Reshaping a nanobody against an ABM domain-containing protein

A glutamine on one strand of our target, an ABM domain-containing protein, offers hydrogen bonds through both its side chain and its backbone. Nearby lie an aspartate, a hydrophobic patch and a helix bearing both charges. Every effect on binding we discuss, like every structure, is computed rather than measured.

The target sequence: MLIIAGTLRIEKPATEEVLEACRKMMKATHEESGCIDYVFSVDPIDPTVIHVYERWENDESLQAHFSAPHMEPFRSSMASWGVYDQDILKFQIGSTDKLR

The starting nanobody: EVQLVESGGGLVQAGGSLRLFCAASGFTVSSAVMAWLRQAPGKRREWVAYIQSSGEKVYADSVRDRFTISRDNAKNTVSLQMNSLKPEDTAIYFCAASLEPDSYFNFSENSYDHWGQGTQVTVSS

Modelled complex:
Amino acid sequence: MLIIAGTLRIEKPATEEVLEACRKMMKATHEESGCIDYVFSVDPIDPTVIHVYERWENDESLQAHFSAPHMEPFRSSMASWGVYDQDILKFQIGSTDKLR
Amino acid sequence: EVQLVESGGGLVQAGGSLRLFCAASGFTVSSAVMAWLRQAPGKRREWVAYIQSSGEKVYADSVRDRFTISRDNAKNTVSLQMNSLKPEDTAIYFCAASLEPDSYFNFSENSYDHWGQGTQVTVSS
Repeated sequence: MLIIAGTLRIEKPATEEVLEACRKMMKATHEESGCIDYVFSVDPIDPTVIHVYERWENDESLQAHFSAPHMEPFRSSMASWGVYDQDILKFQIGSTDKLR
Repeated sequence: EVQLVESGGGLVQAGGSLRLFCAASGFTVSSAVMAWLRQAPGKRREWVAYIQSSGEKVYADSVRDRFTISRDNAKNTVSLQMNSLKPEDTAIYFCAASLEPDSYFNFSENSYDHWGQGTQVTVSS
């Protein structure tokens, strides 16, 4: 199991257009085999920060995601957001315990 | 031993065109994410365009429809055709590469591990 987590930073506060692009991407990605979680969230304090959180069953599912047909339109939309920094990490998960 | 060498920069009047070239060695450009970034005086280095190993091209909004990124696999080069140049395009232009295909979005300098020295483009009004 893999976690993809981090932040994107954009030049201006996230617009409704940005949020709608995120919704479309999340809905399409939830249909992919091996997708457990896929979330973009605007930071509630700083609206120029977008948090990324994903869970994937395995590396194969993640690699298939990078070539999914909905990925290209999403990258083209993101090109207009003014992303100037990204800090996104992949975590290999050895064990998972419920924290309540 | 990875090297990237840019060329083709210069001085041009607004409305003019330039073509930048990036010669790569130590890896195959078709197996990497190749990009152009630029740094204007007093600004952070900003992403301009990239081409993925798949051939997918993505452009920053400010250059869309004016700039074209291309690669020549036989020569192991990447180029940036810049048309309808504006004074705002004045910057040092850098060729950059990521050799790991799992770089996710590629929109910032953090996405790239290898860099050229840069080539100056100056657009006069």

That glutamine is the target's Gln86, and the binder's CDR3 loop lies against it, while CDR2 faces the helix around the target's Arg75. Each candidate adds mutations to the best design so far and is judged against it.

We begin in CDR2, where Glu56 forms a salt bridge with the target's Arg75 but sits near its like-charged Glu72. In CDR3, Asn106 grazes target Gln86. If the Glu56Tyr and Asn106His candidate were made, would it lose grip? Yes, its predicted grip loosens greatly. Tyr56 hydrogen-bonds to the target's Ser76 and Glu72 backbone, and the His106 backbone bonds to Gln86. These gains may not repay the lost salt bridge and contacts lost elsewhere.

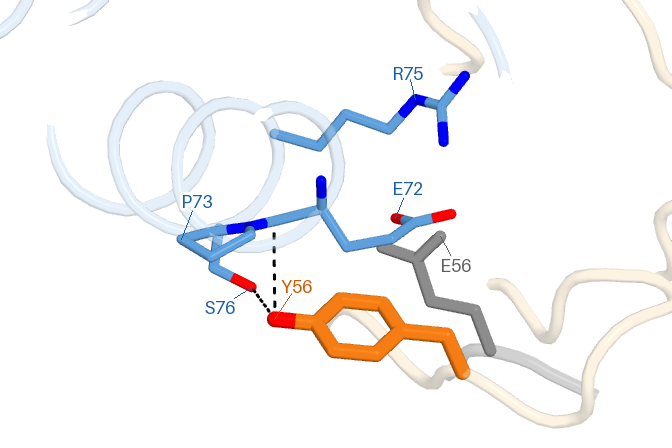
Glu56Tyr near target Glu72, Arg75 and Ser76, with the old side chain gray, the new one orange and target residues blue. Each close-up shows one of several predicted models, with close polar atoms joined by dashes; the text goes by what most predictions agree on, which may be fewer bonds.

The binder's Phe107 rests on the target's Arg75, Met78, Ala79 and Val83, its backbone bonded to Gln86, while binder Tyr59 just brushes Ala79. Will Tyr59Asp and Phe107Asp let the binder engage more strongly? No, less strongly, by prediction. Asp59 remains marginal, and Asp107 keeps only Val83. A small, charged group probably cannot cover this largely hydrophobic surface as a ring does.

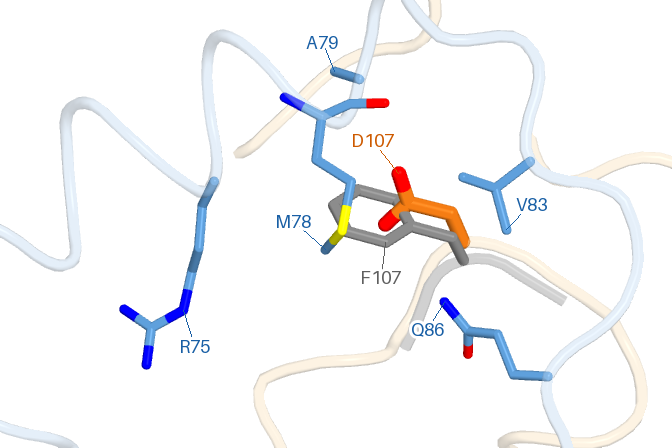
Phe107Asp among target Arg75, Met78, Ala79, Val83 and Gln86.

In CDR3, Asn110 hydrogen-bonds to the target's Asp85 and Gln86 backbone, and Asn106 skims Gln86. What do Asn106Asp and Asn110Asp do to affinity? They lower the computed affinity sharply. Asp106 stays peripheral, while Asp110 loses both bonds and sets its charge beside Asp85. Trading a hydrogen-bond donor for a repelling acid is the likely trouble.

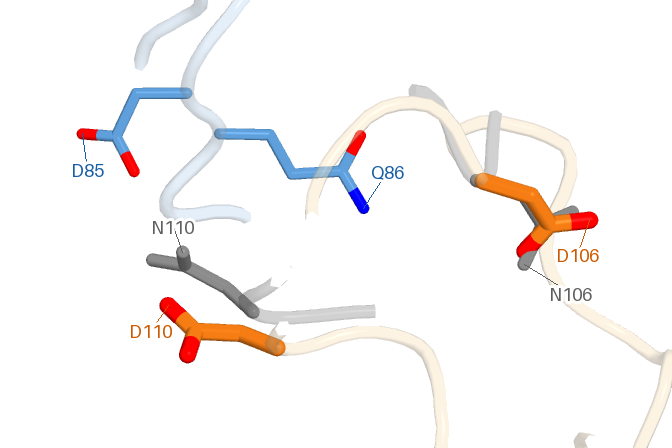
Asn110Asp and Asn106Asp beside target Asp85 and Gln86.

The binder's Gln52, in CDR2, scarcely reaches target Arg75, and its Ser111 hydrogen-bonds to target Gln86. How would binding shift with Gln52Arg and Ser111Leu? It is predicted to stay about level. Arg52 leans on Arg75 despite their shared charge, and Leu111 lies against Gln86 without the bond. Added packing may roughly offset the polar costs.

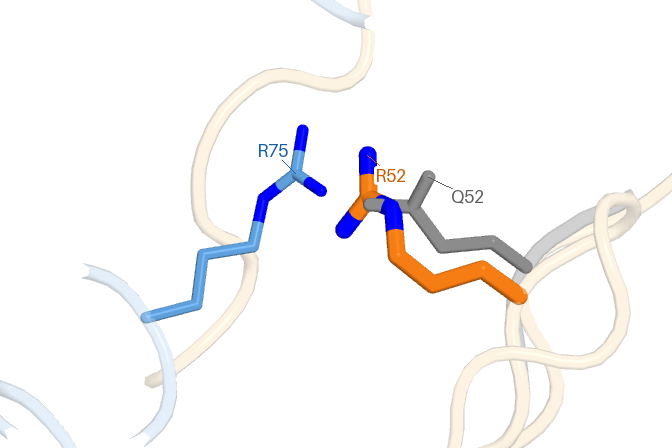
Gln52Arg next to target Arg75.

Ser108 in CDR3 sits against the target's Tyr84 and Asp85 and bonds to the Gln86 backbone. Would a Ser108Lys candidate lose grip? Yes, its modelled grip loosens greatly. Lysine gains a salt bridge with Asp85, but the serine's bond disappears, as do those of the binder's Asn110. The long side chain seems to disrupt a close fit along the strand.

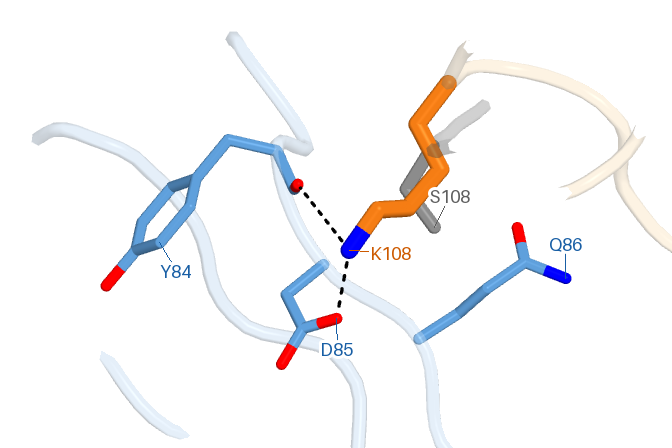
Ser108Lys with target Tyr84, Asp85 and Gln86.

Back in CDR2, Val58 makes only glancing contact with the target's Arg75 and Ala79. Will Val58Leu let the binder engage more strongly? Yes, more strongly, the prediction says, and this becomes the best design so far. Leucine settles against Arg75, Ser76 and Ala79 on the target helix, its extra carbon apparently supplying the reach valine lacks.

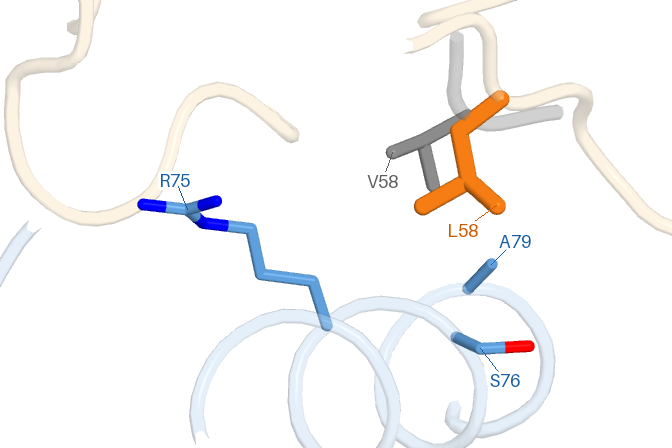
Val58Leu facing target Arg75, Ser76 and Ala79.

Phe105 in CDR3 nestles among the target's Phe40, Phe74, Met78 and Ile88, and binder Ser108 still bonds to the Gln86 backbone. What do Phe105Gly and Ser108Ala do to affinity? They raise the predicted affinity, and we keep both. The ring's contacts vanish, yet both new residues bond to Gln86 through their backbones, and binder Asp61 gains a hydrogen bond to target Ser80. The contacts hardly explain the gain; perhaps smaller residues let the loop seat more comfortably.

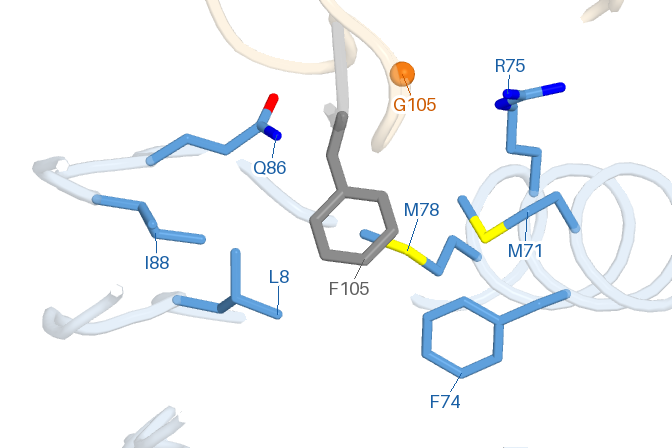
Phe105Gly amid target Phe74, Met78, Gln86 and Ile88.

Next door, the binder's Tyr104 hydrogen-bonds to the target's Glu54 and His65 and touches Phe66 and Met71, while binder Tyr50 grazes Arg75. How would binding shift with Tyr50Arg and Tyr104Val? It is expected to weaken. Val104 reaches only target Met78, and Arg50 brings positive charge near Arg75. Either the short reach or the repulsion could be responsible.

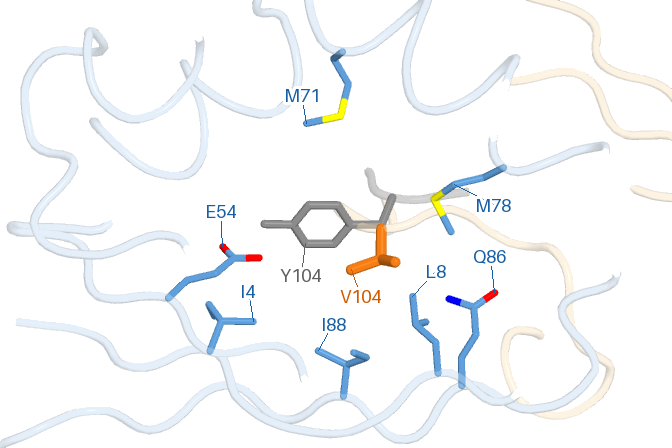
Tyr104Val with target Glu54, Met71 and Met78.

So binder Tyr104 still bonds to target Glu54 and His65, and binder Gln52 still hardly meets Arg75. If the Gln52Arg and Tyr104Met candidate were made, would it lose grip? No, its computed grip tightens, and both mutations join the best design so far. Arg52 rests on Arg75, and Met104 finds the target's Leu8, Phe40 and Met78. A long, flexible, nonpolar chain plausibly suits that patch, though neither mutation is tested alone.

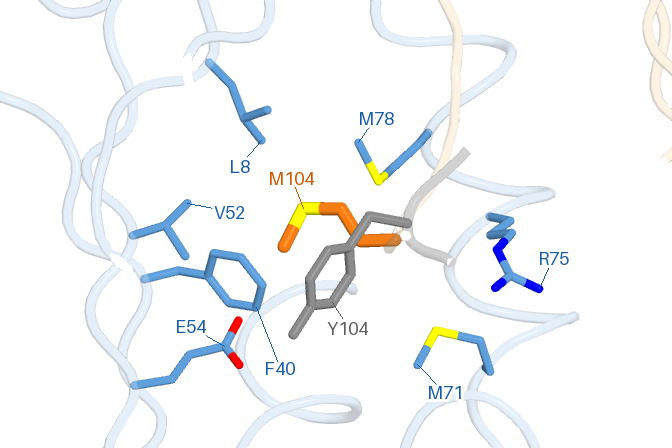
Tyr104Met among target Leu8, Phe40, Glu54 and Met78.

The binder's Gly105 meets target Gln86 through its backbone, while Phe107 covers the target's Arg75, Met78, Ala79 and Val83. Will Gly105Met and Phe107Thr let the binder engage more strongly? No, far less strongly, as modelled. Met105 touches Met78, Val83 and Gln86, but Thr107 manages only Ala79 and a bond to the Val83 backbone. Both positions lose their backbone bonds to Gln86, which probably compounds the loss of the ring.

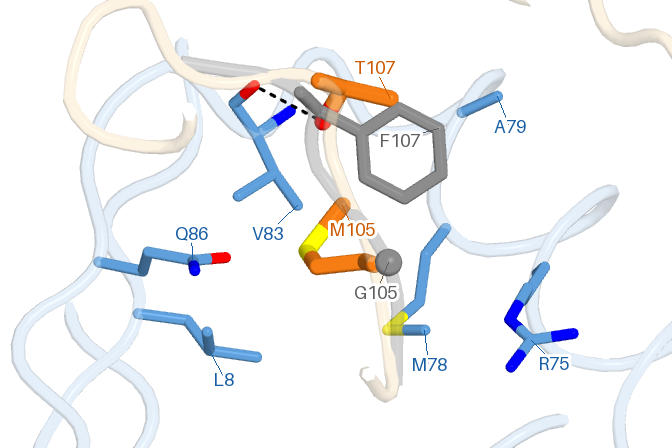
Phe107Thr and Gly105Met near target Met78, Ala79, Val83 and Gln86.

Return to the binder's Ser111 and its hydrogen bond to target Gln86. What does Ser111Lys do to affinity? Nothing meaningful; predicted affinity holds steady, and serine stays. Lysine lies against Gln86 without the bond, as leucine does, suggesting that this particular bond is dispensable.

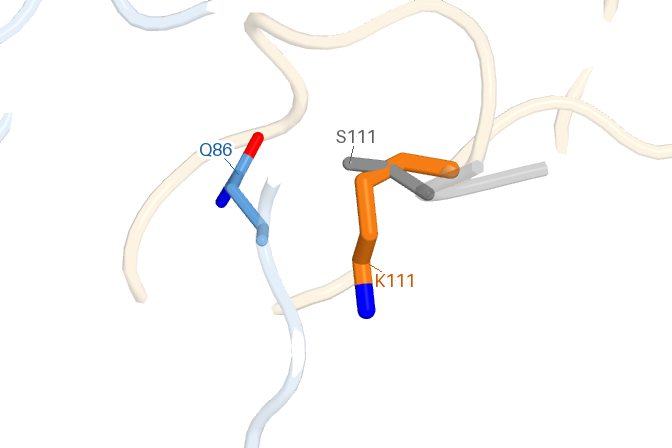
Ser111Lys beside target Gln86.

Binder Arg52 lies against the like-charged target Arg75, and Gly105 offers only its backbone to Gln86. How would binding shift if the binder took on Arg52Phe and Gly105Leu? It is predicted to weaken greatly. Phe52 still meets Arg75, and Leu105 adds the target's Leu8, Met78 and Ile88. However, binder Asp61 and Ser103 lose their bonds to target Ser80 and Arg75, respectively, so added bulk may displace the binder.

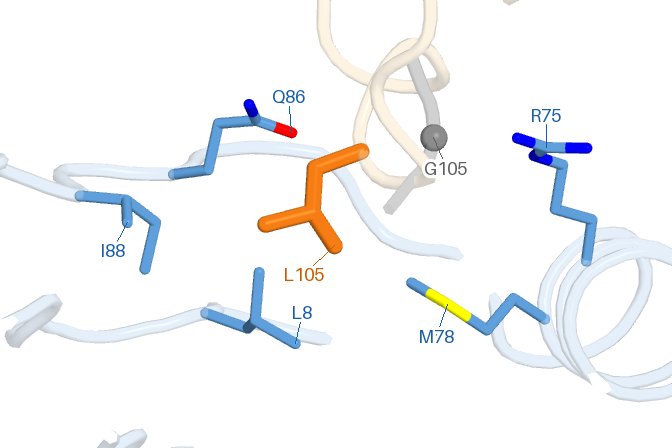
Gly105Leu among target Leu8, Met78, Gln86 and Ile88.

The binder's Asn110 still bonds to target Asp85 and the Gln86 backbone, with Asn106 at the fringe of Gln86. Would a candidate carrying Asn106Tyr and Asn110Phe lose grip? Yes, its expected grip is much looser. Tyr106 finds no lasting contact, and Phe110 merely rests on Gln86. A phenyl ring cannot replace an amide's hydrogen bonds, which likely matters here.

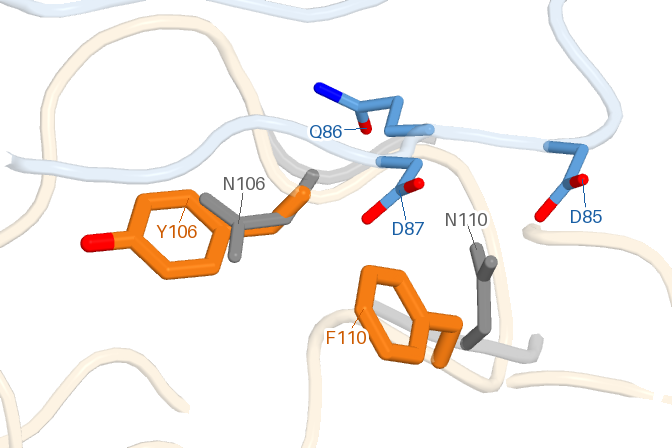
Asn110Phe and Asn106Tyr with target Asp85, Gln86 and Asp87.

Binder Met104 contacts the target's Leu8, Phe40 and Met78, and binder Ala108 sits on target Tyr84 and Asp85. Will Met104Tyr and Ala108Ser, both returns to starting residues, let the binder engage more strongly? No, much less strongly, by computation. Tyr104 bonds to target Glu54 and Ser108 to Gln86, but methionine's hydrophobic contacts are gone. Hydrogen bonds must repay the cost of shedding water, and these may not.

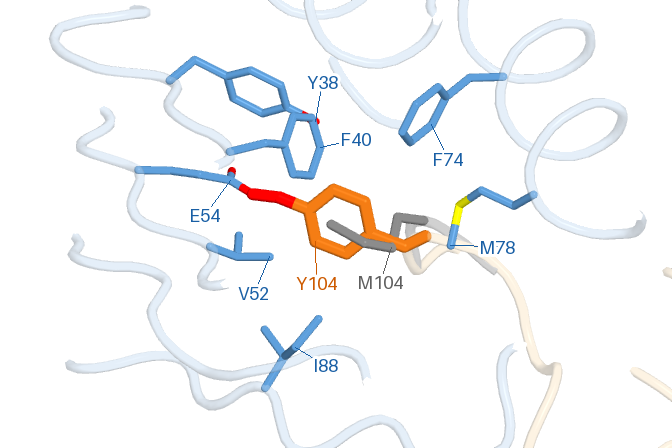
Met104Tyr amid target Tyr38, Phe40, Glu54 and Ile88.

Binder Leu58 leans on the target's Arg75 and Ser76, while Met104 occupies its hydrophobic patch. What do Leu58Ala and Met104Tyr do to affinity? They lower the modelled affinity. Ala58 only brushes target Ala79, while Tyr104 packs widely and bonds to the target's Tyr38 and Glu54. Lost reach toward the helix is a plausible cause, though we cannot separate it from the tyrosine's effect.

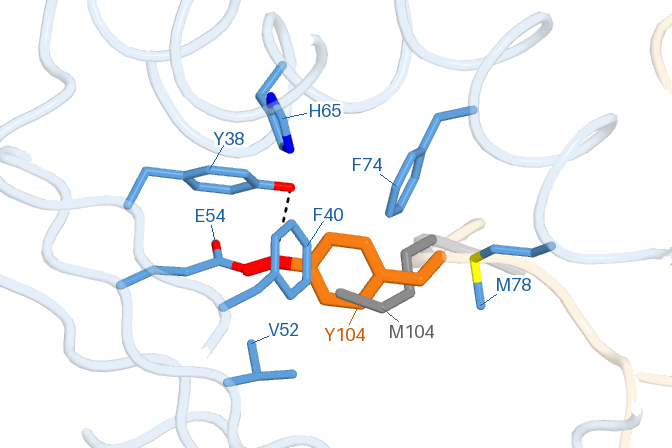
Met104Tyr with target Tyr38, Phe40, Val52, Glu54 and Met78.

Consider again binder Arg52, against target Arg75, and binder Asn110, bonded to target Asp85 and Gln86. How would binding shift with Arg52Tyr and Asn110Ser? The prediction is that it weakens. Tyr52 maintains contact with Arg75, and Ser110 keeps the bond to the Gln86 backbone but lets go of Asp85. Serine may be too short to span both.

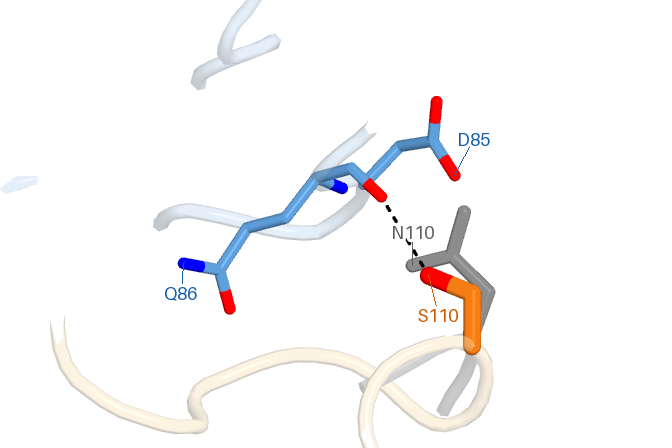
Asn110Ser beside target Asp85 and Gln86.

The best design overall therefore carries Gln52Arg, Val58Leu, Tyr104Met, Phe105Gly and Ser108Ala. It is predicted to bind far better than the start, with a confidently modelled interface.

Its sequence: EVQLVESGGGLVQAGGSLRLFCAASGFTVSSAVMAWLRQAPGKRREWVAYIRSSGEKLYADSVRDRFTISRDNAKNTVSLQMNSLKPEDTAIYFCAASLEPDSMGNFAENSYDHWGQGTQVTVSS

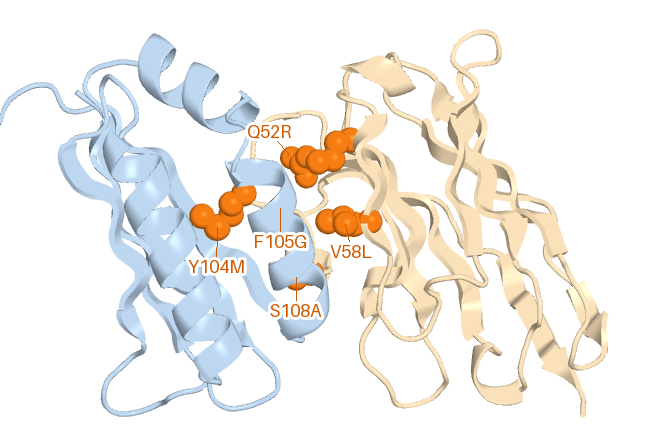
The final complex, with the target pale blue, the binder pale orange and side chains that differ from the start as orange spheres.

What, then, does this target want from a binder? The predictions favor hydrophobic side chains of suitable reach: leucine at binder position 58 against the helix, methionine at 104 on the target's Leu8, Phe40 and Met78, and phenylalanine at 107 across its Met78, Ala79 and Val83. Along the strand they favor a compact loop, with glycine at 105, alanine at 108, and asparagine at 110 bonding to the target's Asp85 and Gln86. Binder position 111 is tolerant, and arginine is acceptable at 52. Of the retained mutations, only Val58Leu shows its predicted benefit alone.

The predictions disfavor bulk at binder positions 105 and 108, small polar residues at 107, and an acid facing the target's Asp85. They also caution against surrendering the salt bridge of binder Glu56, though most of this evidence comes from paired mutations. Above all, they favor weighing each new contact against what the rest of the interface gives up to make room for it.